# Designing an antibody Fv against a PadR-like regulator

The target is a PadR-like family transcriptional regulator from Heyndrickxia coagulans, possibly one domain of it: MLYKDIFALKVYFIQYIPEEKILPLFQDQLDQREQKLSELKSRYQLIFAQREEKMGLVADELGHYLVLTKAISREESYVDWLKKSIRFIRQKR

The starting Fv, with heavy chain (HC) and light chain (LC) each numbered sequentially: VH: QVQLQESGAEVMKPGASVKISCKATGYFLSVINMEWVKQRPGHGLEWIGEIYPGKGDTYYNEKFKGKATFTADTSSNTAYMQLSSLTSEDSAVYYCARLNPNPAYWGQGTTLTVSS VL: DIELTQSPATLSVTPGDSVSLSCRASQSILKLLHWYQQKSHESPRLLIKYASTLMSGIPSRFSGSGSGTDFTLSINSVETEDFGMYFCQQVYTQPLTFGGGTKLEIK

Every structure and binding outcome here is a computed prediction, not a measurement.

Round 1. HC M34L + LC T93S. HC M34 has no steady target contact, while LC T93 hydrogen-bonds to the backbone of target R90. In silico, affinity falls far below that of the starting design, our baseline, and no reliable pose emerges. Serine keeps the hydroxyl, so the contacts offer no obvious explanation.

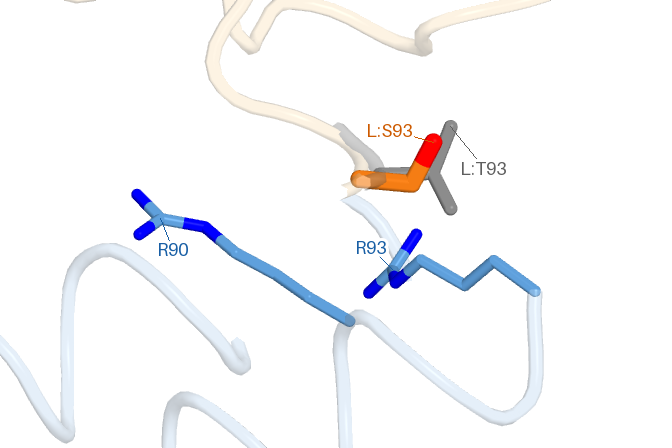
LC T93S overlaid on the baseline pose near target R90 and R93, with the old side chain gray, the new one orange and target residues blue. In every panel, a dashed line is a polar contact in that particular model; the text follows the consensus of the predictions, so the two can differ.

Round 2. HC F28N + HC R98K. HC F28 lies against target S38, K41, S42 and Q45, and HC R98 forms a salt bridge with target E34. The variant is predicted to engage far less strongly than the baseline, with no trustworthy pose. Asparagine cannot cover a helix face as phenyl does, and lysine may not reproduce arginine's geometry.

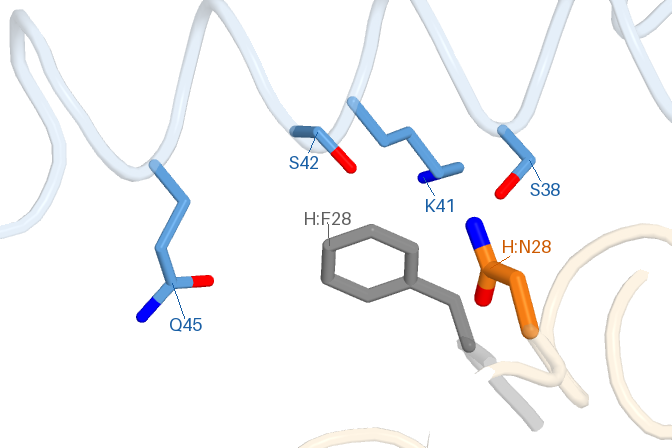
HC F28N overlaid on the baseline pose beside target S38, K41, S42 and Q45.

Round 3. HC S30G + HC R98D. HC S30 only grazes target K41, and HC R98 pairs with target E34. Modelled binding is much worse, and the placement is uncertain. Aspartate would face an acidic patch, making repulsion plausible, though glycine may also loosen CDR-H1.

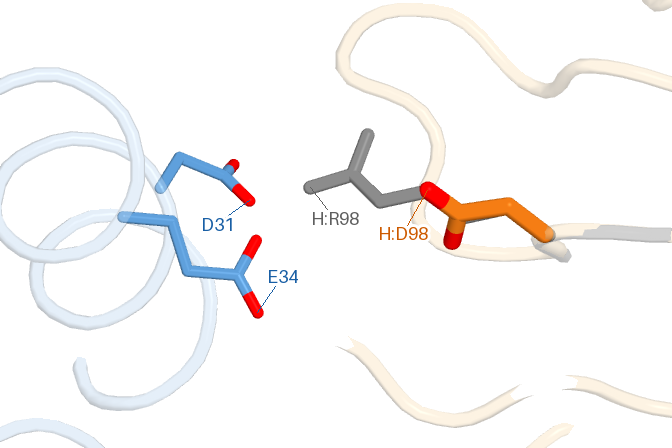
HC R98D overlaid on the baseline pose near target D31 and E34.

Round 4. HC F28E + LC L32M. HC F28 covers the target helix from S38 to Q45, and LC L32 rests on target L23 and P24. The variant performs far worse in the prediction and finds no convincing pose. Either hydrophobic contact could suffer, one from added charge and the other from a more flexible side chain.

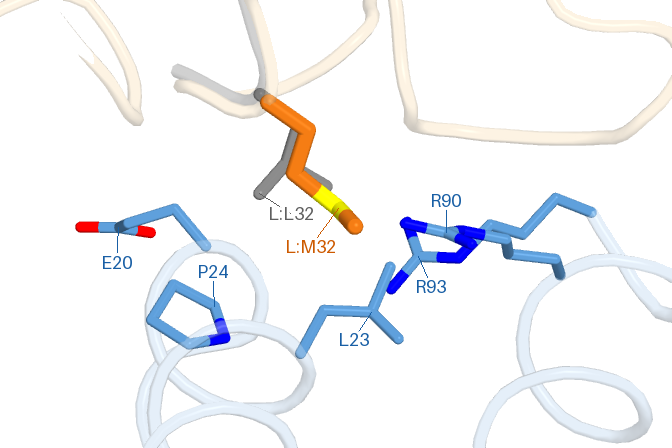
LC L32M overlaid on the baseline pose near target E20, L23 and P24.

Round 5. HC F28E + HC S30W + LC T93Q. These replace the ring on the target helix, a glancing contact with target K41, and the hydrogen bond to target R90. Computed affinity declines steeply, again without a dependable pose. Losing HC F28 is a recurring suspect, but it never changes alone.

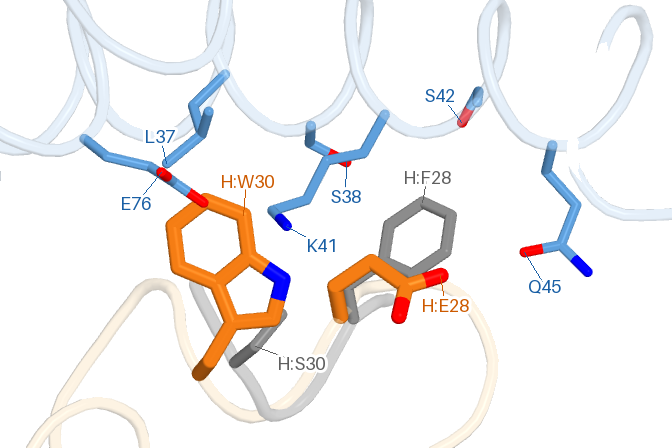
HC F28E + HC S30W overlaid on the baseline pose near target L37, S38, K41 and Q45.

Round 6. HC P103R + LC T93K. HC P103 makes no lasting contact, and LC T93 bonds to the target R90 backbone. The variant is predicted to engage more strongly and becomes the baseline. HC R103 hydrogen-bonds to target Q35, and LC K93 lies along target R93 and bonds to its backbone, although LC L32 loses target L23. Longer side chains may help by reaching new partners.

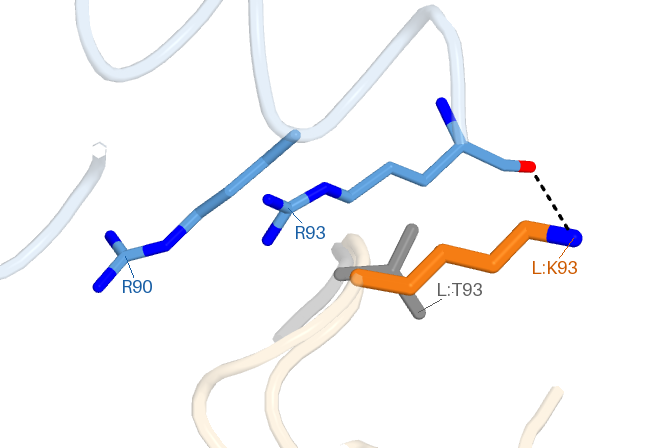
LC T93K beside target R90 and R93.

Round 7. HC F28T + HC Y59D + LC L30F. The original residues touch target K41 and S42, R87, and E19 and E20, respectively. Predicted binding is much worse, with no settled pose. Three packing contacts change at once, so the blame cannot be divided.

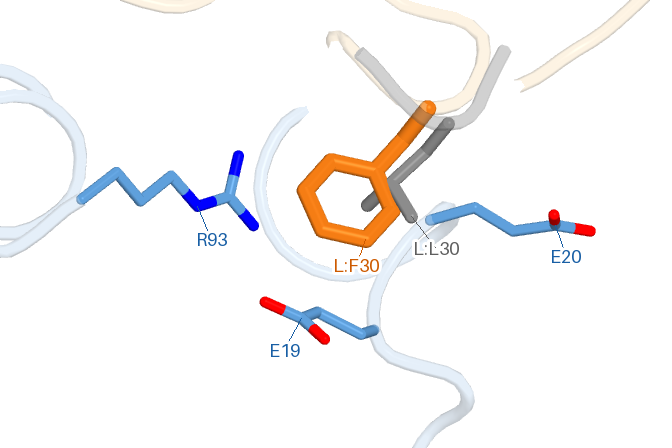
LC L30F overlaid on the baseline pose near target E19, E20 and R93.

Round 8. HC Y59F + HC N102E. HC Y59 leans on target R87, and HC N102 hydrogen-bonds to target D28 and D31. In the model, the variant performs far worse and cannot be placed reliably. Phenylalanine keeps the ring, so the likelier problem is a carboxylate replacing a hydrogen-bond donor beside two aspartates.

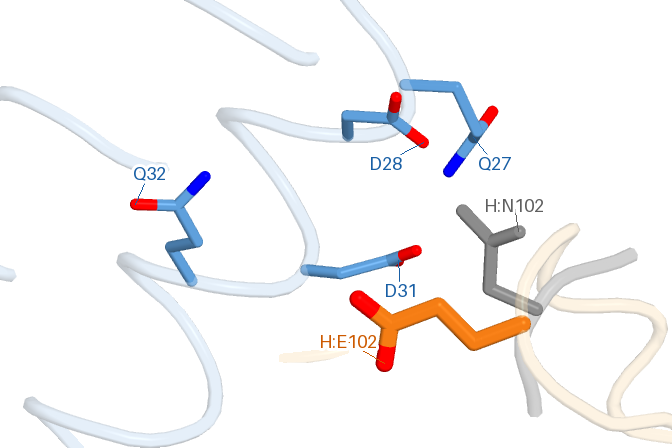
HC N102E overlaid on the baseline pose near target Q27, D28 and D31.

Round 9. HC Y52D + HC G54K. HC Y52 packs against target K83, while HC G54 has no steady partner. In silico, affinity improves, and both changes enter the baseline. HC D52 forms a salt bridge with target K83, and HC K54 with target E76. This charge matching seems to outweigh placing HC D52 near target D80 and losing the bridge from HC R98 to target E34.

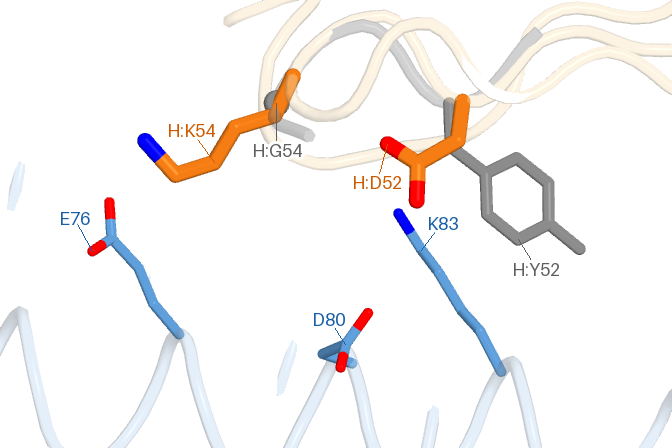
HC Y52D + HC G54K facing target E76, D80 and K83.

Round 10. HC V31I + LC M55Q. HC V31 sits against target E34, L37 and K41, with its backbone bonded to target K83. LC M55 has no regular contact. Predicted engagement is about as strong as before, so the baseline stands. Isoleucine keeps those contacts and adds target S38, suggesting room for another carbon, while LC Q55 finds no partner.

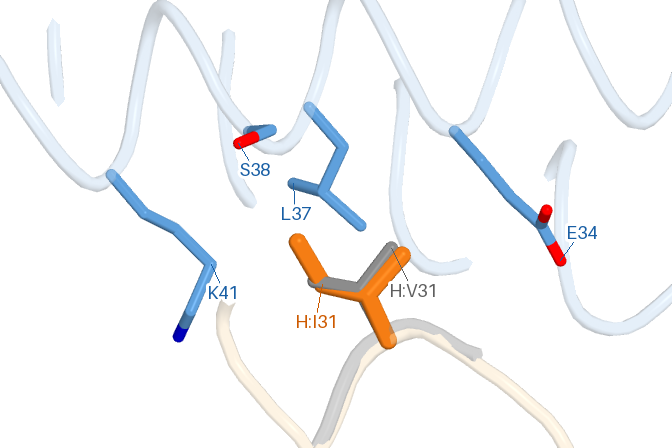
HC V31I among target E34, L37, S38 and K41.

Round 11. HC V31L + HC R103A. HC V31 occupies that same site, and HC R103 now just brushes target D31 and Q35. Modelled binding is worse. Leucine touches target L37 and S38 but loses E34 and K41, and alanine makes no steady contact. The site may prefer β-branching, although removing a positive charge near target D31 could also matter.

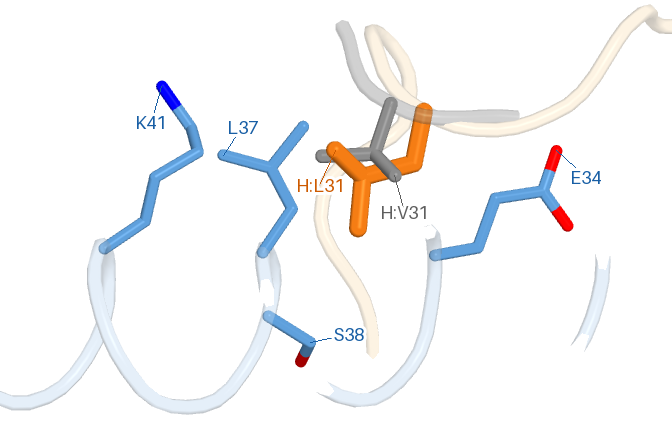
HC V31L among target E34, L37, S38 and K41.

Round 12. LC V91A + LC K93T. LC V91 bonds to target R90 through its backbone, and LC K93 lightly touches target R90 and R93. Predicted performance is on par with the baseline, which stays. Alanine preserves the main-chain bond, and threonine recovers its bond to the target R90 backbone. Neither replaced side chain appears essential here.

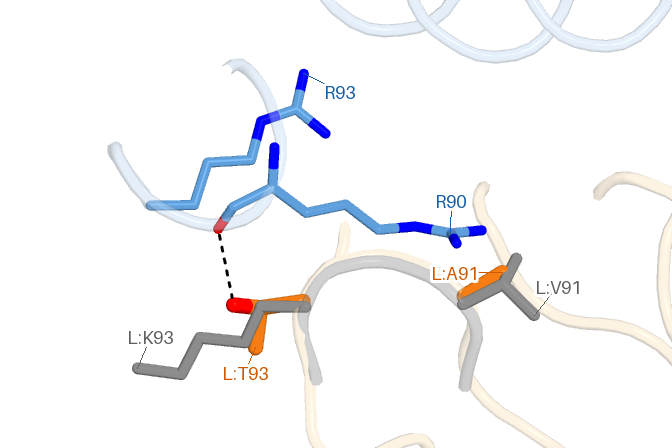
LC V91A + LC K93T beside target R90 and R93.

Round 13. HC S30T + HC P101L. HC S30 skims target K41, and HC P101 rests on target Q27. Computed affinity declines. Threonine only grazes target K41 and K83, and leucine makes slight contact with target Q27 and D31. Proline may supply a fit or loop shape that leucine lacks, though the changes are not separated.

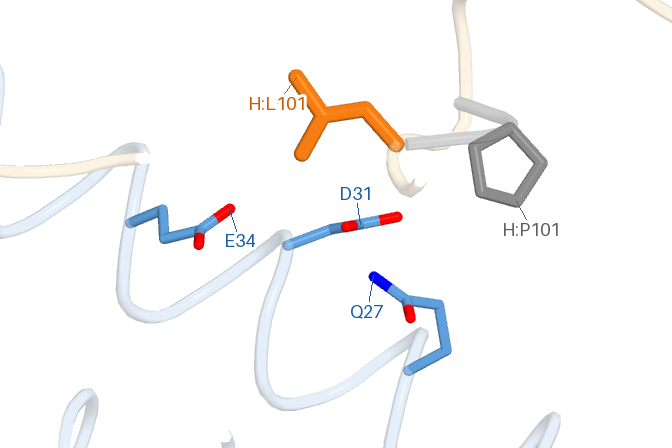
HC P101L near target Q27, D31 and E34.

Round 14. HC V31I + HC Y59F + LC Y92W. The original residues contact the target L37 patch, R87 and R93, respectively. The variant is expected to engage about as strongly as the baseline and is not kept. Isoleucine again adds target S38, and tryptophan shifts to target E19 and L23. Phenylalanine still packs against target R87, so the hydroxyl looks dispensable, which points toward HC N102E in round 8.

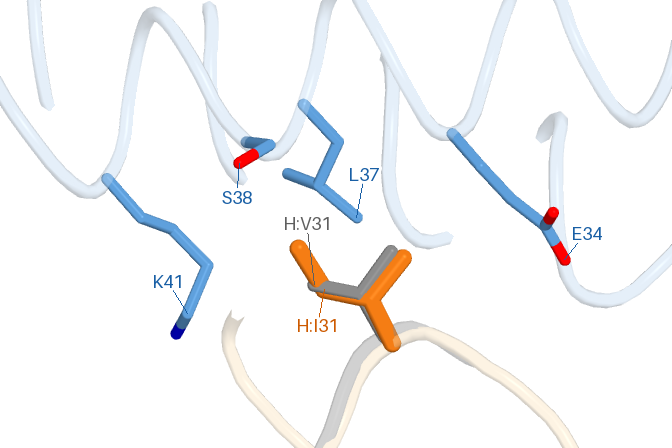
HC V31I against target E34, L37, S38 and K41.

Round 15. HC Y59N + LC L32R. HC Y59 supports target R87, and LC L32 covers target L23 and P24. Predicted binding is far worse. Asparagine scarcely reaches target R87, while arginine keeps target L23 and bridges to E19 but loses P24. The new ion pair apparently cannot repay the lost packing.

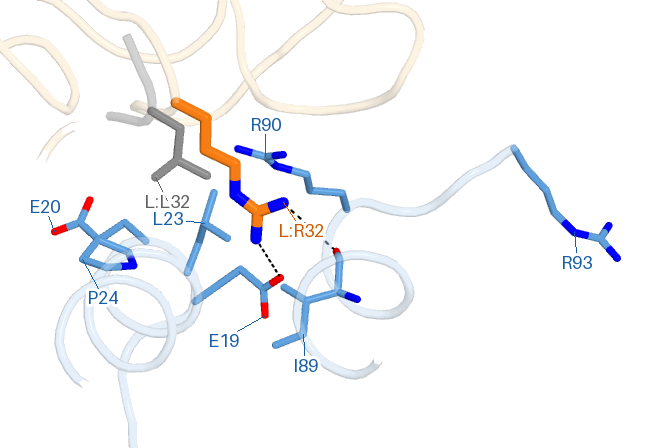
LC L32R near target E19, E20, L23 and P24.

Round 16. HC V31I + HC M34L + HC A104P. Only HC V31 has steady contacts, around target L37 and with K83. The variant performs better in the prediction and becomes the baseline. Isoleucine adds target S38, HC Y27 gains target S38 and the E34 backbone, and HC F28 reaches target Q45. Isoleucine brought no gain in earlier combinations, so the other two changes, still without contacts, may help by shaping the loops.

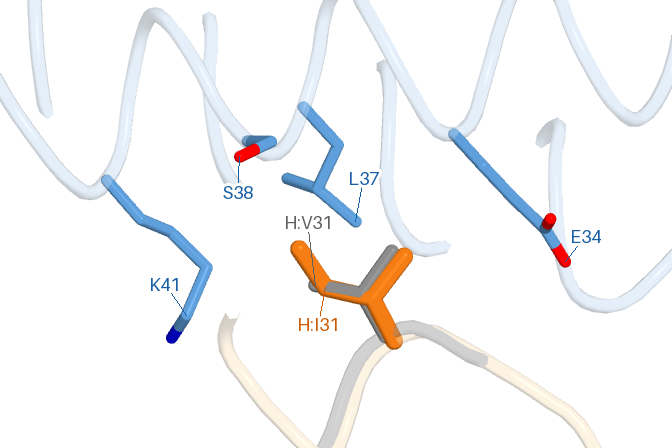
HC V31I beside target E34, L37, S38 and K41.

Round 17. HC S30G + HC E50K + HC Y59I. HC S30 brushes target K41 and K83, HC E50 forms a salt bridge with target R87, and HC Y59 packs against that arginine. In silico, affinity drops sharply, and no credible pose remains. Target R87 would lose both its counter-charge and its aromatic neighbour, a plausible cause.

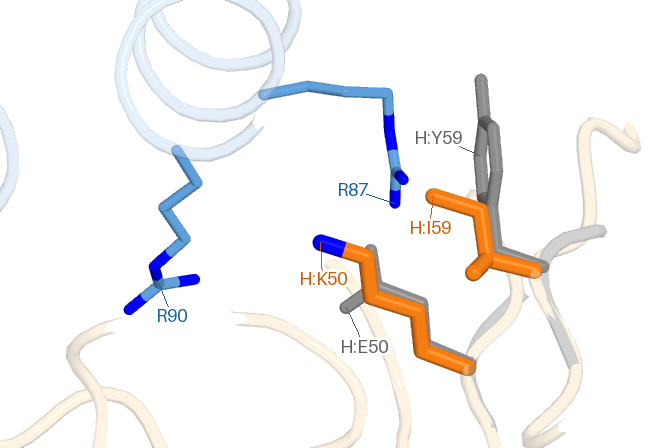
HC E50K + HC Y59I overlaid on the baseline pose near target R87 and R90.

Round 18. HC R103Q + LC K93W. HC R103 now bridges to target D31 and touches Q35, while LC K93 lies along target R93. Predicted engagement is weaker than the baseline's. Glutamine holds no contact, HC R98 also loses its bridge to target D31, and tryptophan moves to target R90 and K92. Lost charge pairing may explain this, though tryptophan could contribute.

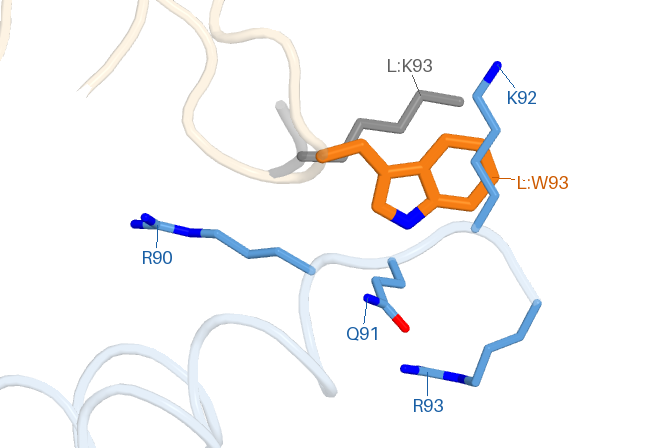
LC K93W near target R90, K92 and R93.

The best design comes from round 16 and is predicted to bind far better than the start, with a confidently modelled interface. It carries HC V31I + M34L + Y52D + G54K + P103R + A104P and LC T93K: VH: QVQLQESGAEVMKPGASVKISCKATGYFLSIINLEWVKQRPGHGLEWIGEIDPKKGDTYYNEKFKGKATFTADTSSNTAYMQLSSLTSEDSAVYYCARLNPNRPYWGQGTTLTVSS VL: DIELTQSPATLSVTPGDSVSLSCRASQSILKLLHWYQQKSHESPRLLIKYASTLMSGIPSRFSGSGSGTDFTLSINSVETEDFGMYFCQQVYKQPLTFGGGTKLEIK

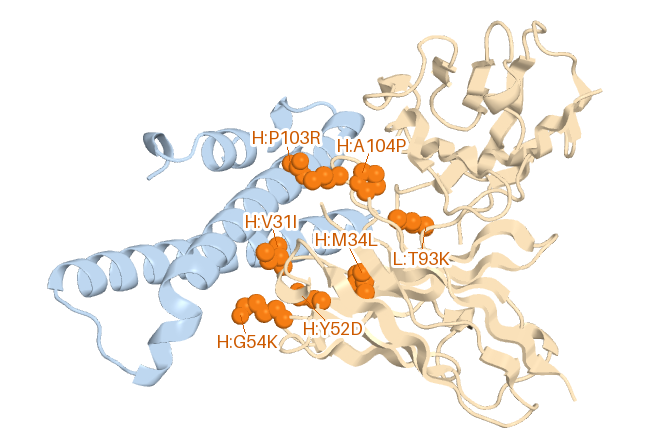
The final complex, with the target pale blue, the binder pale orange and side chains that differ from the start as orange spheres.

The predictions favor local charge matching, with the caveat that every round combines changes. Target D31 and E34 suit arginines at HC 98 and 103, with a neutral amide at HC 102. Target E76 and D80 pair with lysines at HC 54 and 55, while target K83 and R87 take acids at HC 52 and 50.

For packing, they favor phenylalanine at HC 28 over target K41, S42 and Q45, valine or isoleucine at HC 31 against target L37, and an aromatic ring at HC 59 beside target R87. Proline at HC 101 and leucine at LC 32, against target L23 and P24, also look worth keeping. LC 91 to 93 hold target R90 and R93 partly through backbone bonds and tolerate some variation. The things to avoid are acids in CDR-H3 facing the target's acidic patch, a positive charge at HC 50, and polar replacements for the packing residues at HC 28, HC 59 and LC 32.